# Designing a minibinder against an Aquimarina NTF2 family protein

The target was a nuclear transport factor 2 family protein from Aquimarina.

Target sequence: MKNLEKEANRFLDILVAGDVNAVRDIWHPDGTLEFPFSPKGAWSVEGRDNIVDYFEDAFKRKTPEKFESQSALLMADGEHLFMEFKGYLENNKNEKYTNDYCVLFQFKDDKLFKFREFYNTLIREKYEGQ

Starting binder sequence: SESEMTLEELAAYIAKHFPLGGMFDIGGDDDDEDDEDADYAQLLRLFRLRRNKPRKKPGRMSFEDLDGRKYLVVITPEAAYLYIN

Computed backbone of the complex, before any changes:
């Protein structure tokens, strides 16, 4: 039996570590990284190769200090997990801040297939400037 | 519609219309850089990374603006395309 919450937390740990090879290993080849509620619209990165490129660039900067799970809800299909968590971050001015996230994870063939992220845009704007 | 563009033109177009969000969205390498310039730089880096890697599948990013218009960016080793619906 697959423990989706354990796998979701493993991906968050990969992000804290900035481990590009681990990103490649956890993602499904046809996976999608999604941001449906950005301030000017929705956007997504489609396919594992493109997602790895996205995180490879992102990891050249700072990574989150840690994430802290607040809740996790396994969906009835046993394939989707909705998780609320806090992220502990630092901007380029060395100001630390906490943000709030909700993510709908989907796993397929024991790989991460969808990461659909909803973040607190007002907090992010205050500390990151957009 | 479909437009073949340079990577610079494509990055500038997308940066003008869409901020990049998420946990790793960039405030910029330079504290004086405005948000559009930071988005441009990030998009251009991503597009160049995708162009320079030998892969069978094209690079793909999708966008939907606040008016519901949909955009698809496709990047191959040979060319970059913007599709608008």
């Amino acid at each position: 039996m697959k423990n989706l919450e354990k796998e979701a937390n493993r991906f968050l740990d990969i992000l804290v570590a900035g481990d590009v090879n681990a990103v490649r290993d956890i993602w499904h080849p046809d996976g999608t990284l999604e941001f449906p509620f950005s301030p000017k619209g929705a956007w997504s990165v489609e396919g594992r190769d493109n997602i790895v490129d996205y995180f490879e660039d992102a990891f050249k900067r700072k990574t989150p200090e840690k994430f802290e799970s607040q809740s996790a809800l396994l969906m009835a299909d046993g394939e989707h997990l909705f998780m609320e968590f806090k992220g502990y971050l630092e901007n380029n001015k060395n100001e630390k801040y906490t943000n709030d996230y909700c993510v709908l994870f989907q796993f397929k063939d024991d790989k991460l297939f969808k990461f659909r992220e909803f973040y607190n845009t007002l907090i992010r704007e205050k500390y990151e400037g957009q | 519609s479909e437009s073949e563009m340079t990577l610079e033109e494509l990055a500038a177009y997308i940066a003008k219309h869409f901020p990049l969000g998420g946990m790793f969205d960039i405030g910029g390498d330079d504290d004086d850089e405005d948000d559009e310039d930071a988005d441009y730089a990030q998009l251009l880096r991503l597009f160049r990374l995708r162009r320079n890697k030998p892969r069978k599948k094209p690079g793909r990013m999708s966008f939907e603006d606040l008016d519901g218009r949909k955009y698809l960016v496709v990047i191959t080793p040979e060319a970059a395309y913007l599709y608008i619906n």

All structures and binding outcomes here came from computational prediction rather than measurement.

## The binder's second strand and second helix

Arg60Asn/Met61His scored far below the starting design, which remained the current lead. Binder Arg60 had paired with target Glu46 through the backbone and a salt bridge, while Met61 had rested on target Trp43 and Val45. The variant could not be placed reliably, perhaps because this strand had given up both a charge pair and a hydrophobic contact.

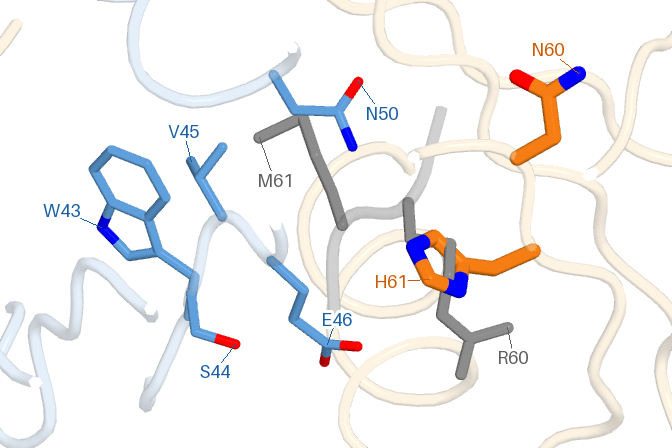
Arg60Asn/Met61His laid onto the earlier pose near target Trp43, Val45 and Glu46, with old side chains gray, new ones orange and target residues blue. The close-ups each come from a single predicted structure, whose polar contacts are dashed; only those that persist from model to model count as bonds in the text.

Arg50Phe had a large positive predicted effect and became the current lead. In the binder's second helix, arginine had hydrogen-bonded to target Asn50, whereas phenylalanine lay against both Asn50 and Asp53. Nearby, binder Arg55 gained a hydrogen bond to Asn50 and the Lys56 backbone gained one to target Asp49, although Arg55 lost its salt bridge there. Polar residues also offer surface for packing, and a rigid ring may have covered this patch better than a flexible, charged chain.

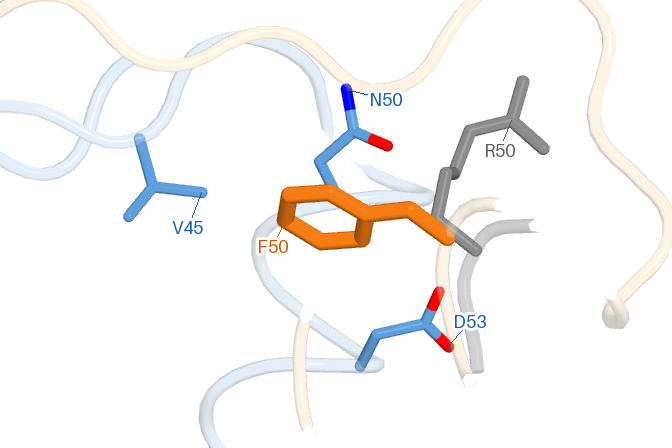
Arg50Phe beside target Val45, Asn50 and Asp53.

Lys56Arg/Lys57Phe was predicted to be neutral and was not retained. Binder position 56 kept its bond to target Asp49, which required only the backbone. Position 57 traded a salt bridge with target Asp30 for contact with Glu46 and Gly47, suggesting that the charge pair was replaceable.

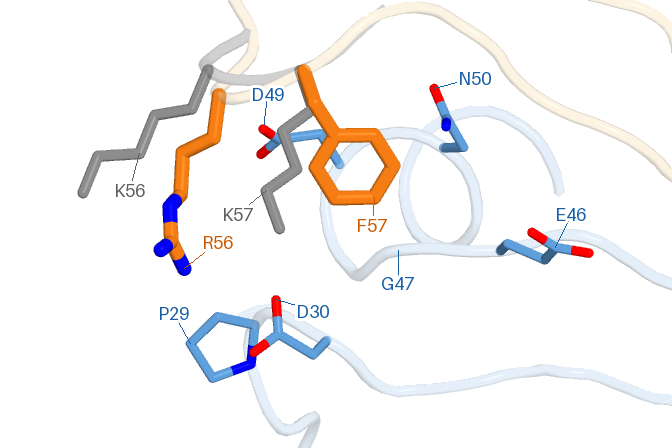
Lys56Arg/Lys57Phe near target Asp30, Glu46, Gly47 and Asp49.

## The long loop and the contacts flanking it

Leu20Glu was strongly disfavored by the calculation and was discarded. Leucine, in the binder's long loop, had leaned on target Trp43, and with glutamate no dependable binding geometry emerged. A carboxylate is costly to withdraw from water, which probably made it a poor partner for the tryptophan ring.

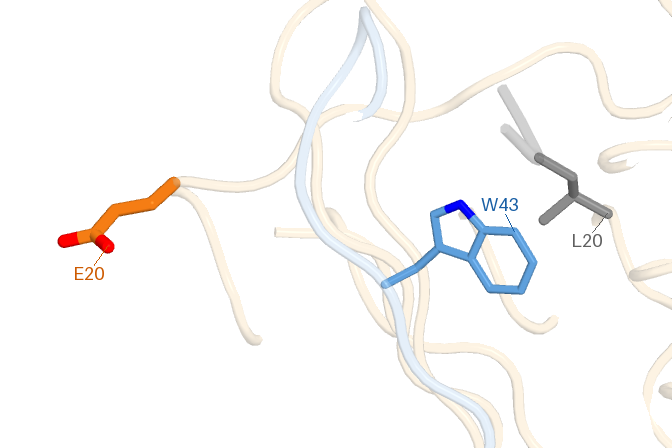
Leu20Glu laid onto the earlier pose beside target Trp43.

Asp25Leu/Asp35Glu/Arg60His scored far below the current lead. Binder Asp25 had hydrogen-bonded to target Tyr54 and, through its backbone, to Arg124; leucine held no lasting contact. His60 still hydrogen-bonded to target Glu46 but lacked arginine's salt bridge and backbone pairing. Binder position 35 had hardly been engaged, so the other two mutations were the likelier causes, though they could not be separated.

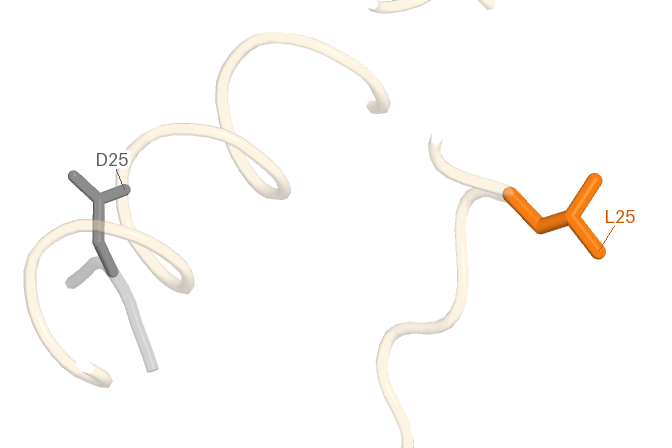
Asp25Leu with the old binder laid onto the new pose, and no target residue near enough to draw.

Leu49Gln/Met61Asp was predicted to be severely deleterious and was dropped. Binder Leu49 had contacted target Asp53, and Met61 had covered Trp43 and Val45. As in the earlier design with a polar residue at position 61, the predicted placement was uncertain. This suggested a need for a nonpolar side chain there, but neither design changed that position alone.

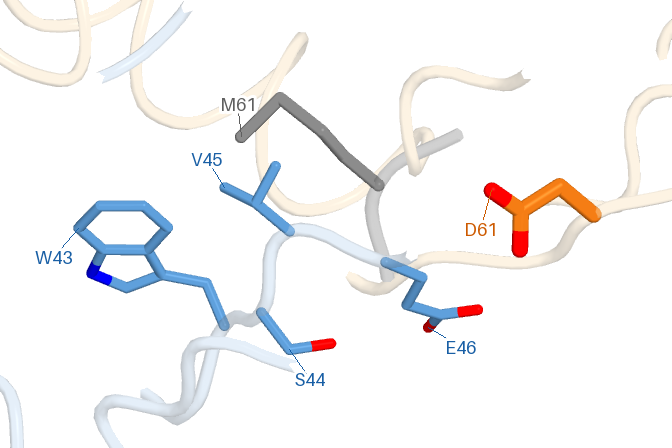
Met61Asp laid onto the earlier pose near target Trp43, Ser44, Val45 and Glu46.

For Ile26Val/Gly59Thr, the predicted effect was strongly negative, leaving the current lead in place. Binder Ile26 had pressed against target Glu128, while the shorter valine only grazed its surroundings. Thr59 gained packing and a hydrogen bond with target Asn50, but the backbone bonds from binder Lys56 to Asp49 and from Pro58 to Asn50 disappeared.

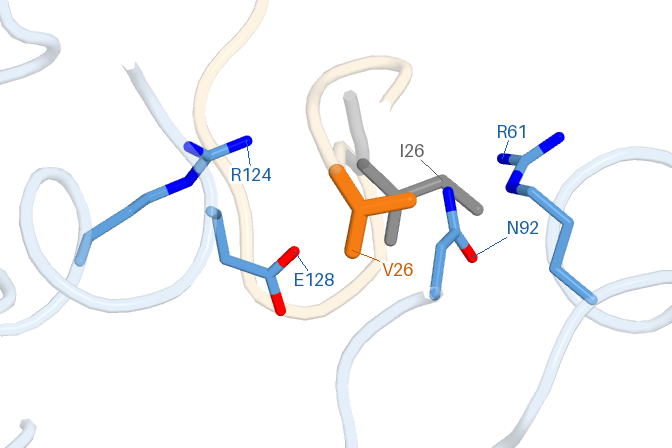
Ile26Val near target Arg61, Asn92, Arg124 and Glu128.

Gly27Asp/Gly59Ser also scored far below the current lead. Binder position 27 made only glancing contact before and after. Ser59 hydrogen-bonded to target Asn50, and the same backbone bonds vanished as with threonine. The repetition suggested that glycine let the chain approach the target in a way that these side chains disturbed, although each came with another mutation.

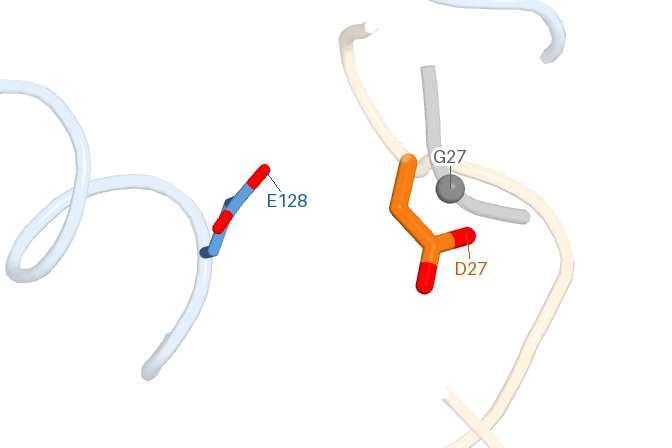
Gly27Asp near target Glu128.

Gly22Phe/Lys57Phe was heavily disfavored by the calculation and was set aside. Binder position 22 kept its backbone bond to target Arg124, but neighboring Met23 lost contact with target Phe67 and Tyr101, along with its backbone bond to Glu117. Phe57 had no persistent partner. Since Lys57Phe had been tolerated in an earlier design, the likelier cause was the new ring at position 22 unseating the methionine.

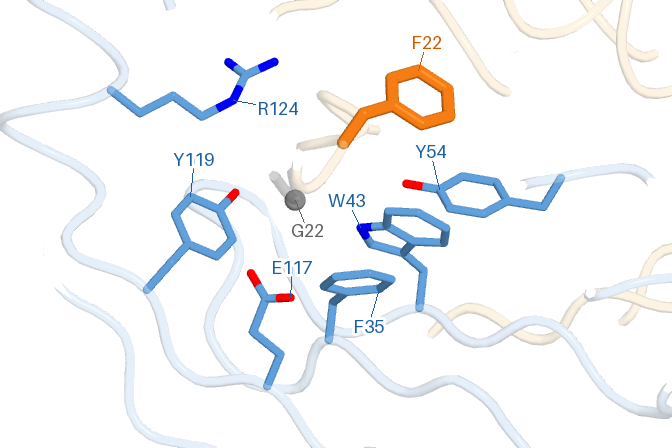
Gly22Phe among target Phe35, Trp43, Tyr54, Glu117, Tyr119 and Arg124.

Asp25Asn/Lys53Arg scored above the current lead and replaced it. Binder Asn25 preserved the hydrogen bonds to target Tyr54 and Arg124 and added packing on Trp43. Binder Arg53 formed salt bridges with target Asp53 and Glu56, where lysine had reached only Glu56. The loop also engaged more fully, with Phe24 meeting target Tyr54 and Ile26 meeting Tyr127. A neutral amide may have suited the aromatic surroundings, and arginine's broad charged group the acidic pair, but their contributions were not isolated.

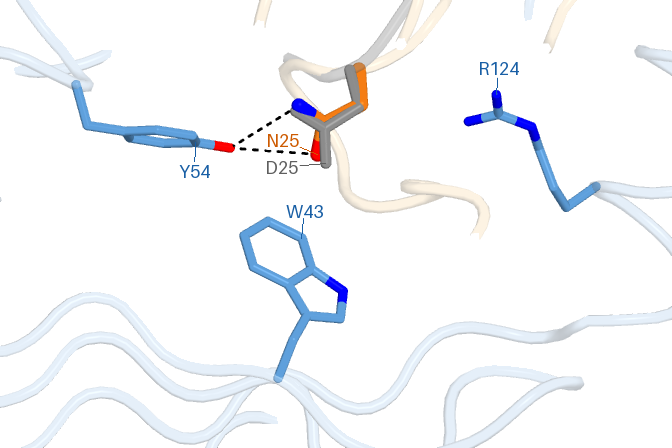
Asp25Asn beside target Trp43, Tyr54 and Arg124.

Ile26Gly was predicted to be deleterious and was not kept. In the current lead, isoleucine nestled against target Leu89, Asn91, Tyr97 and Tyr127, with a backbone bond to Tyr127. Glycine merely brushed Arg124, and binder Phe24 lost its contact with Tyr54. New backbone bonds elsewhere in the loop apparently did not compensate for the missing hydrophobic side chain.

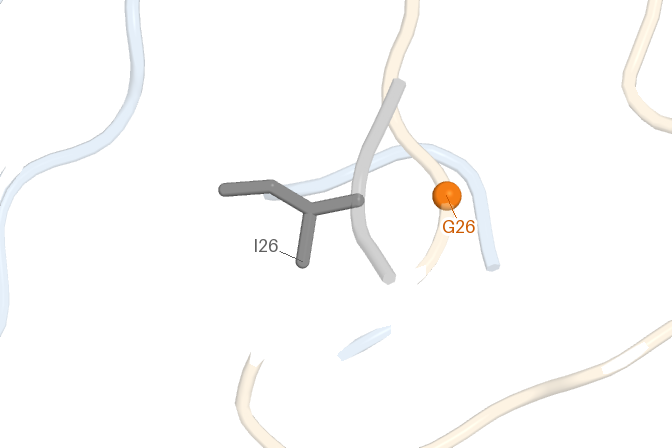
Ile26Gly with the old binder laid onto the new pose, and no target residue within drawing range.

The predicted effect of Gly27Val/Arg60Asn was large and negative, so the current lead stood. Binder Val27 gained contact with target Asn92, but Ile26 lost Asn91 and Phe24 lost Tyr54. Asn60 retained neither the backbone pairing nor the salt bridge with target Glu46. Every replacement of Arg60 had now fared badly, consistent with a need for its reach and charge, though other mutations always accompanied it.

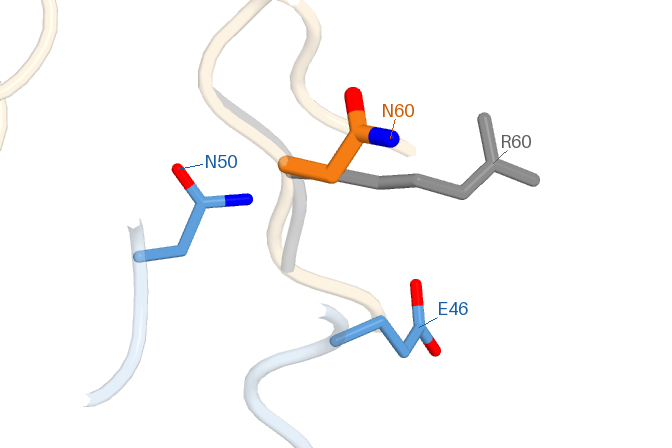
Arg60Asn near target Glu46 and Asn50.

Ile26Glu/Lys56Thr scored below the current lead. Binder Thr56 preserved the backbone bond to target Asp49. Glu26 formed a salt bridge with target Arg61 but left the site around Leu89, Tyr97 and Tyr127, while binder Asn25 lost contact with Trp43. As with glycine, vacating isoleucine's site plausibly explained the decline, even with a new charge pair.

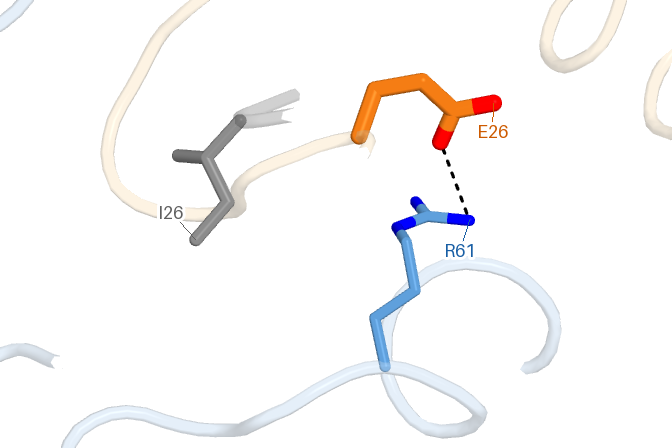
Ile26Glu near target Arg61, with the old binder laid onto the new pose.

## The helical face, the strand and the periphery

Leu46Glu was disfavored by the calculation and was not adopted. Leucine, on the binder's second helix, had sat against target Asp53 and Tyr54. Glutamate still touched Tyr54 but brought its negative charge close to Asp57, and binder Phe24 lost its own contact with Tyr54. Repulsion from this acidic target helix was a likely cause.

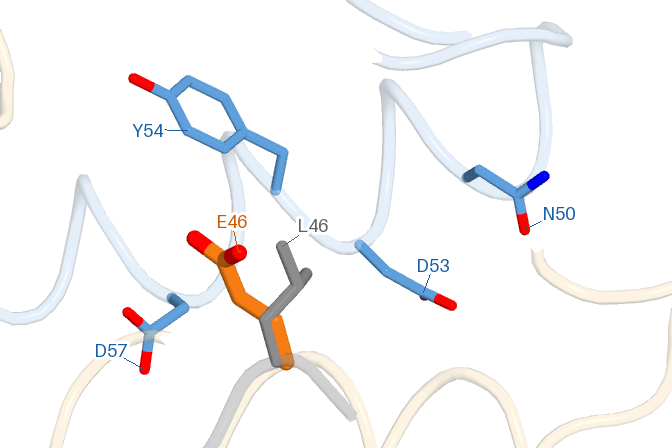
Leu46Glu beside target Asn50, Asp53, Tyr54 and Asp57.

His17Arg/Phe50Arg scored far below the current lead. Binder position 17 only skimmed target Lys40 with either residue. Arg50 contacted and hydrogen-bonded to target Asn50 but lacked the ring's packing on Asp53, and binder Ile26 disengaged from Tyr127. Because this reversed an earlier single mutation with a large predicted benefit, position 50 was the probable source of the loss.

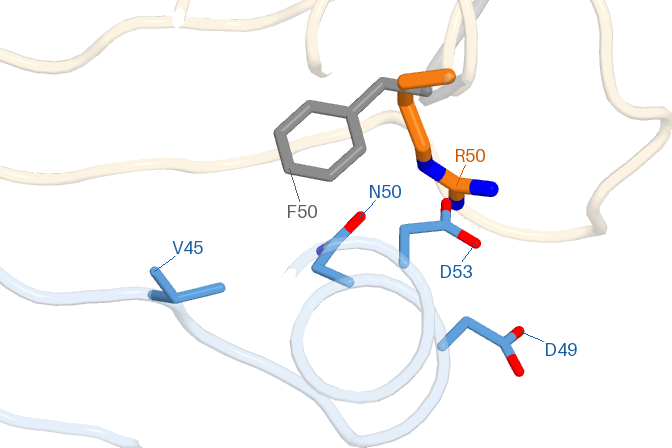
Phe50Arg near target Val45, Asp49, Asn50 and Asp53.

Ile26Gly/Phe50Met had a negative predicted effect and was dropped. Glycine again emptied the site occupied by binder Ile26, and Met50 touched target Asn50 but no longer Asp53. Ile26Gly alone had produced a broadly similar decline, so this design revealed little about methionine itself.

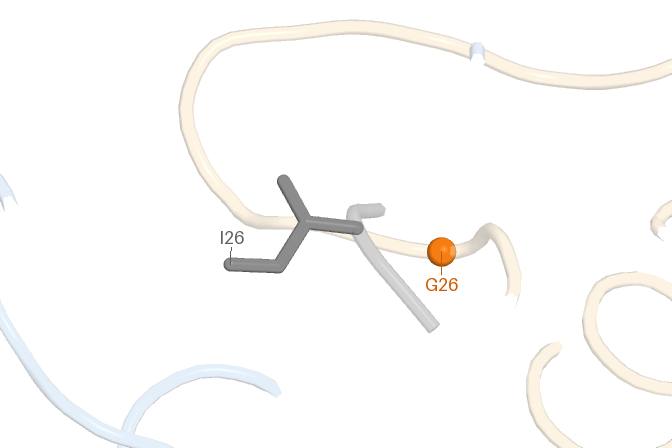
Ile26Gly from the Ile26Gly/Phe50Met design, with the old binder laid onto the new pose and no target residue close enough to show.

Phe63Glu was predicted to be highly deleterious and was discarded. Phenylalanine, on the binder's second strand, had lain against target Trp43, and the variant yielded no trustworthy arrangement of the two proteins. The result echoed Leu20Glu and supported the inference that this tryptophan needed hydrophobic cover from both the loop and the strand.

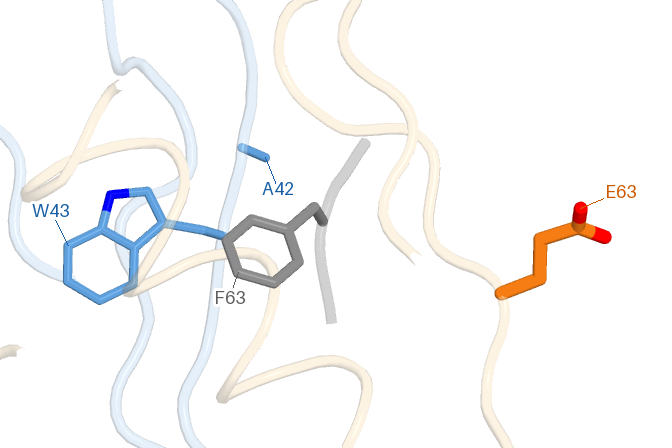
Phe63Glu laid onto the earlier pose near target Ala42 and Trp43.

Ser3Thr/His17Arg/Asp37Glu was favored by the calculation and became the current lead. Binder positions 3 and 37 had no sustained target contact before or after, and position 17 still only skirted target Lys40. Binder Asp29 gained packing on target Arg61, but the contacts did not clearly explain the improvement. The result did make His17Arg a less likely cause of the earlier loss with Phe50Arg.

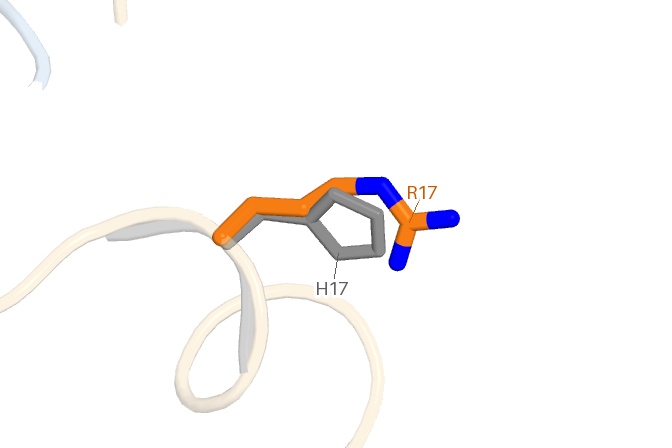
His17Arg, with no target residue near enough to be drawn.

Phe50Trp/Arg53Ser scored about level with the current lead and was not carried forward. Binder Trp50 kept the packing on target Asn50 and Asp53, extended it to Val45 and hydrogen-bonded to the Asn50 backbone. Ser53 gave up the salt bridges to target Asp53 and Glu56, and binder Phe24 and Lys56 lost their contacts with Tyr54 and Asp49, respectively. Gains and losses may have canceled, or both mutations may have mattered little.

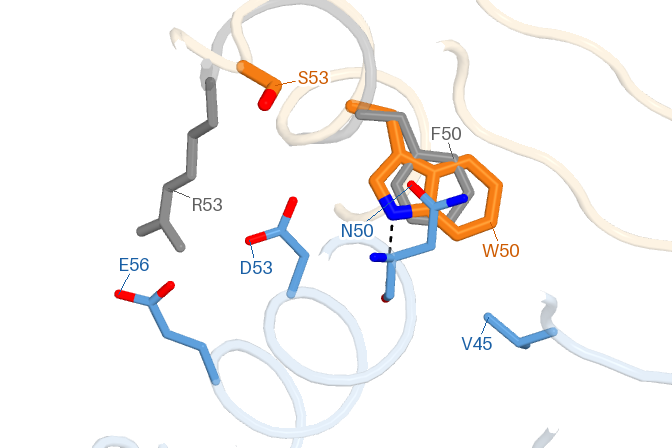
Phe50Trp/Arg53Ser near target Val45, Asn50, Asp53 and Glu56.

## The interface as a whole

The best design combined Arg50Phe, Asp25Asn/Lys53Arg and Ser3Thr/His17Arg/Asp37Glu. It scored far above the starting design, and its interface was predicted with confidence.

Final binder sequence: SETEMTLEELAAYIAKRFPLGGMFNIGGDDDDEDDEEADYAQLLRLFRLFRNRPRKKPGRMSFEDLDGRKYLVVITPEAAYLYIN

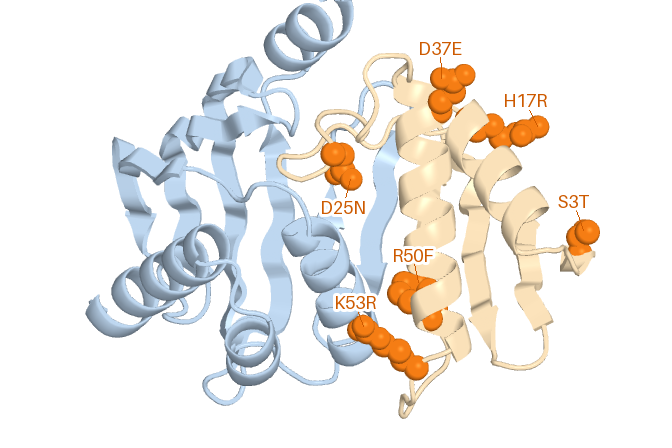
The final complex, with the target pale blue, the binder pale orange and side chains that differ from the start shown as orange spheres.

The predictions favored hydrophobic cover for target Trp43, supplied by binder Leu20, Phe63 and, less certainly, Met61. Along the same strand, they favored backbone pairing with target Ala42, Ser44 and Glu46, with binder Arg60 adding a salt bridge to Glu46.

In the long loop, the favored designs kept binder Met23 and Phe24 in largely aromatic target sites, although neither residue was varied. Position 25 appeared to suit a small hydrogen-bonding side chain such as asparagine, and position 26 an isoleucine reaching target Leu89, Tyr97 and Tyr127. Against the acidic target helix, the predictions favored leucine at binder position 46 and, most clearly, an aromatic ring at 50. Arginine at 53 complemented the target's charge but was not shown to be essential.

The calculations argued against acidic side chains facing target Trp43 or the acidic helix, and against shortening binder Ile26 or making it charged. With less certainty, they also disfavored replacing binder Gly22, Gly27 or Gly59. A new hydrogen bond or salt bridge generally brought no predicted benefit when it came at the expense of existing packing or backbone bonds.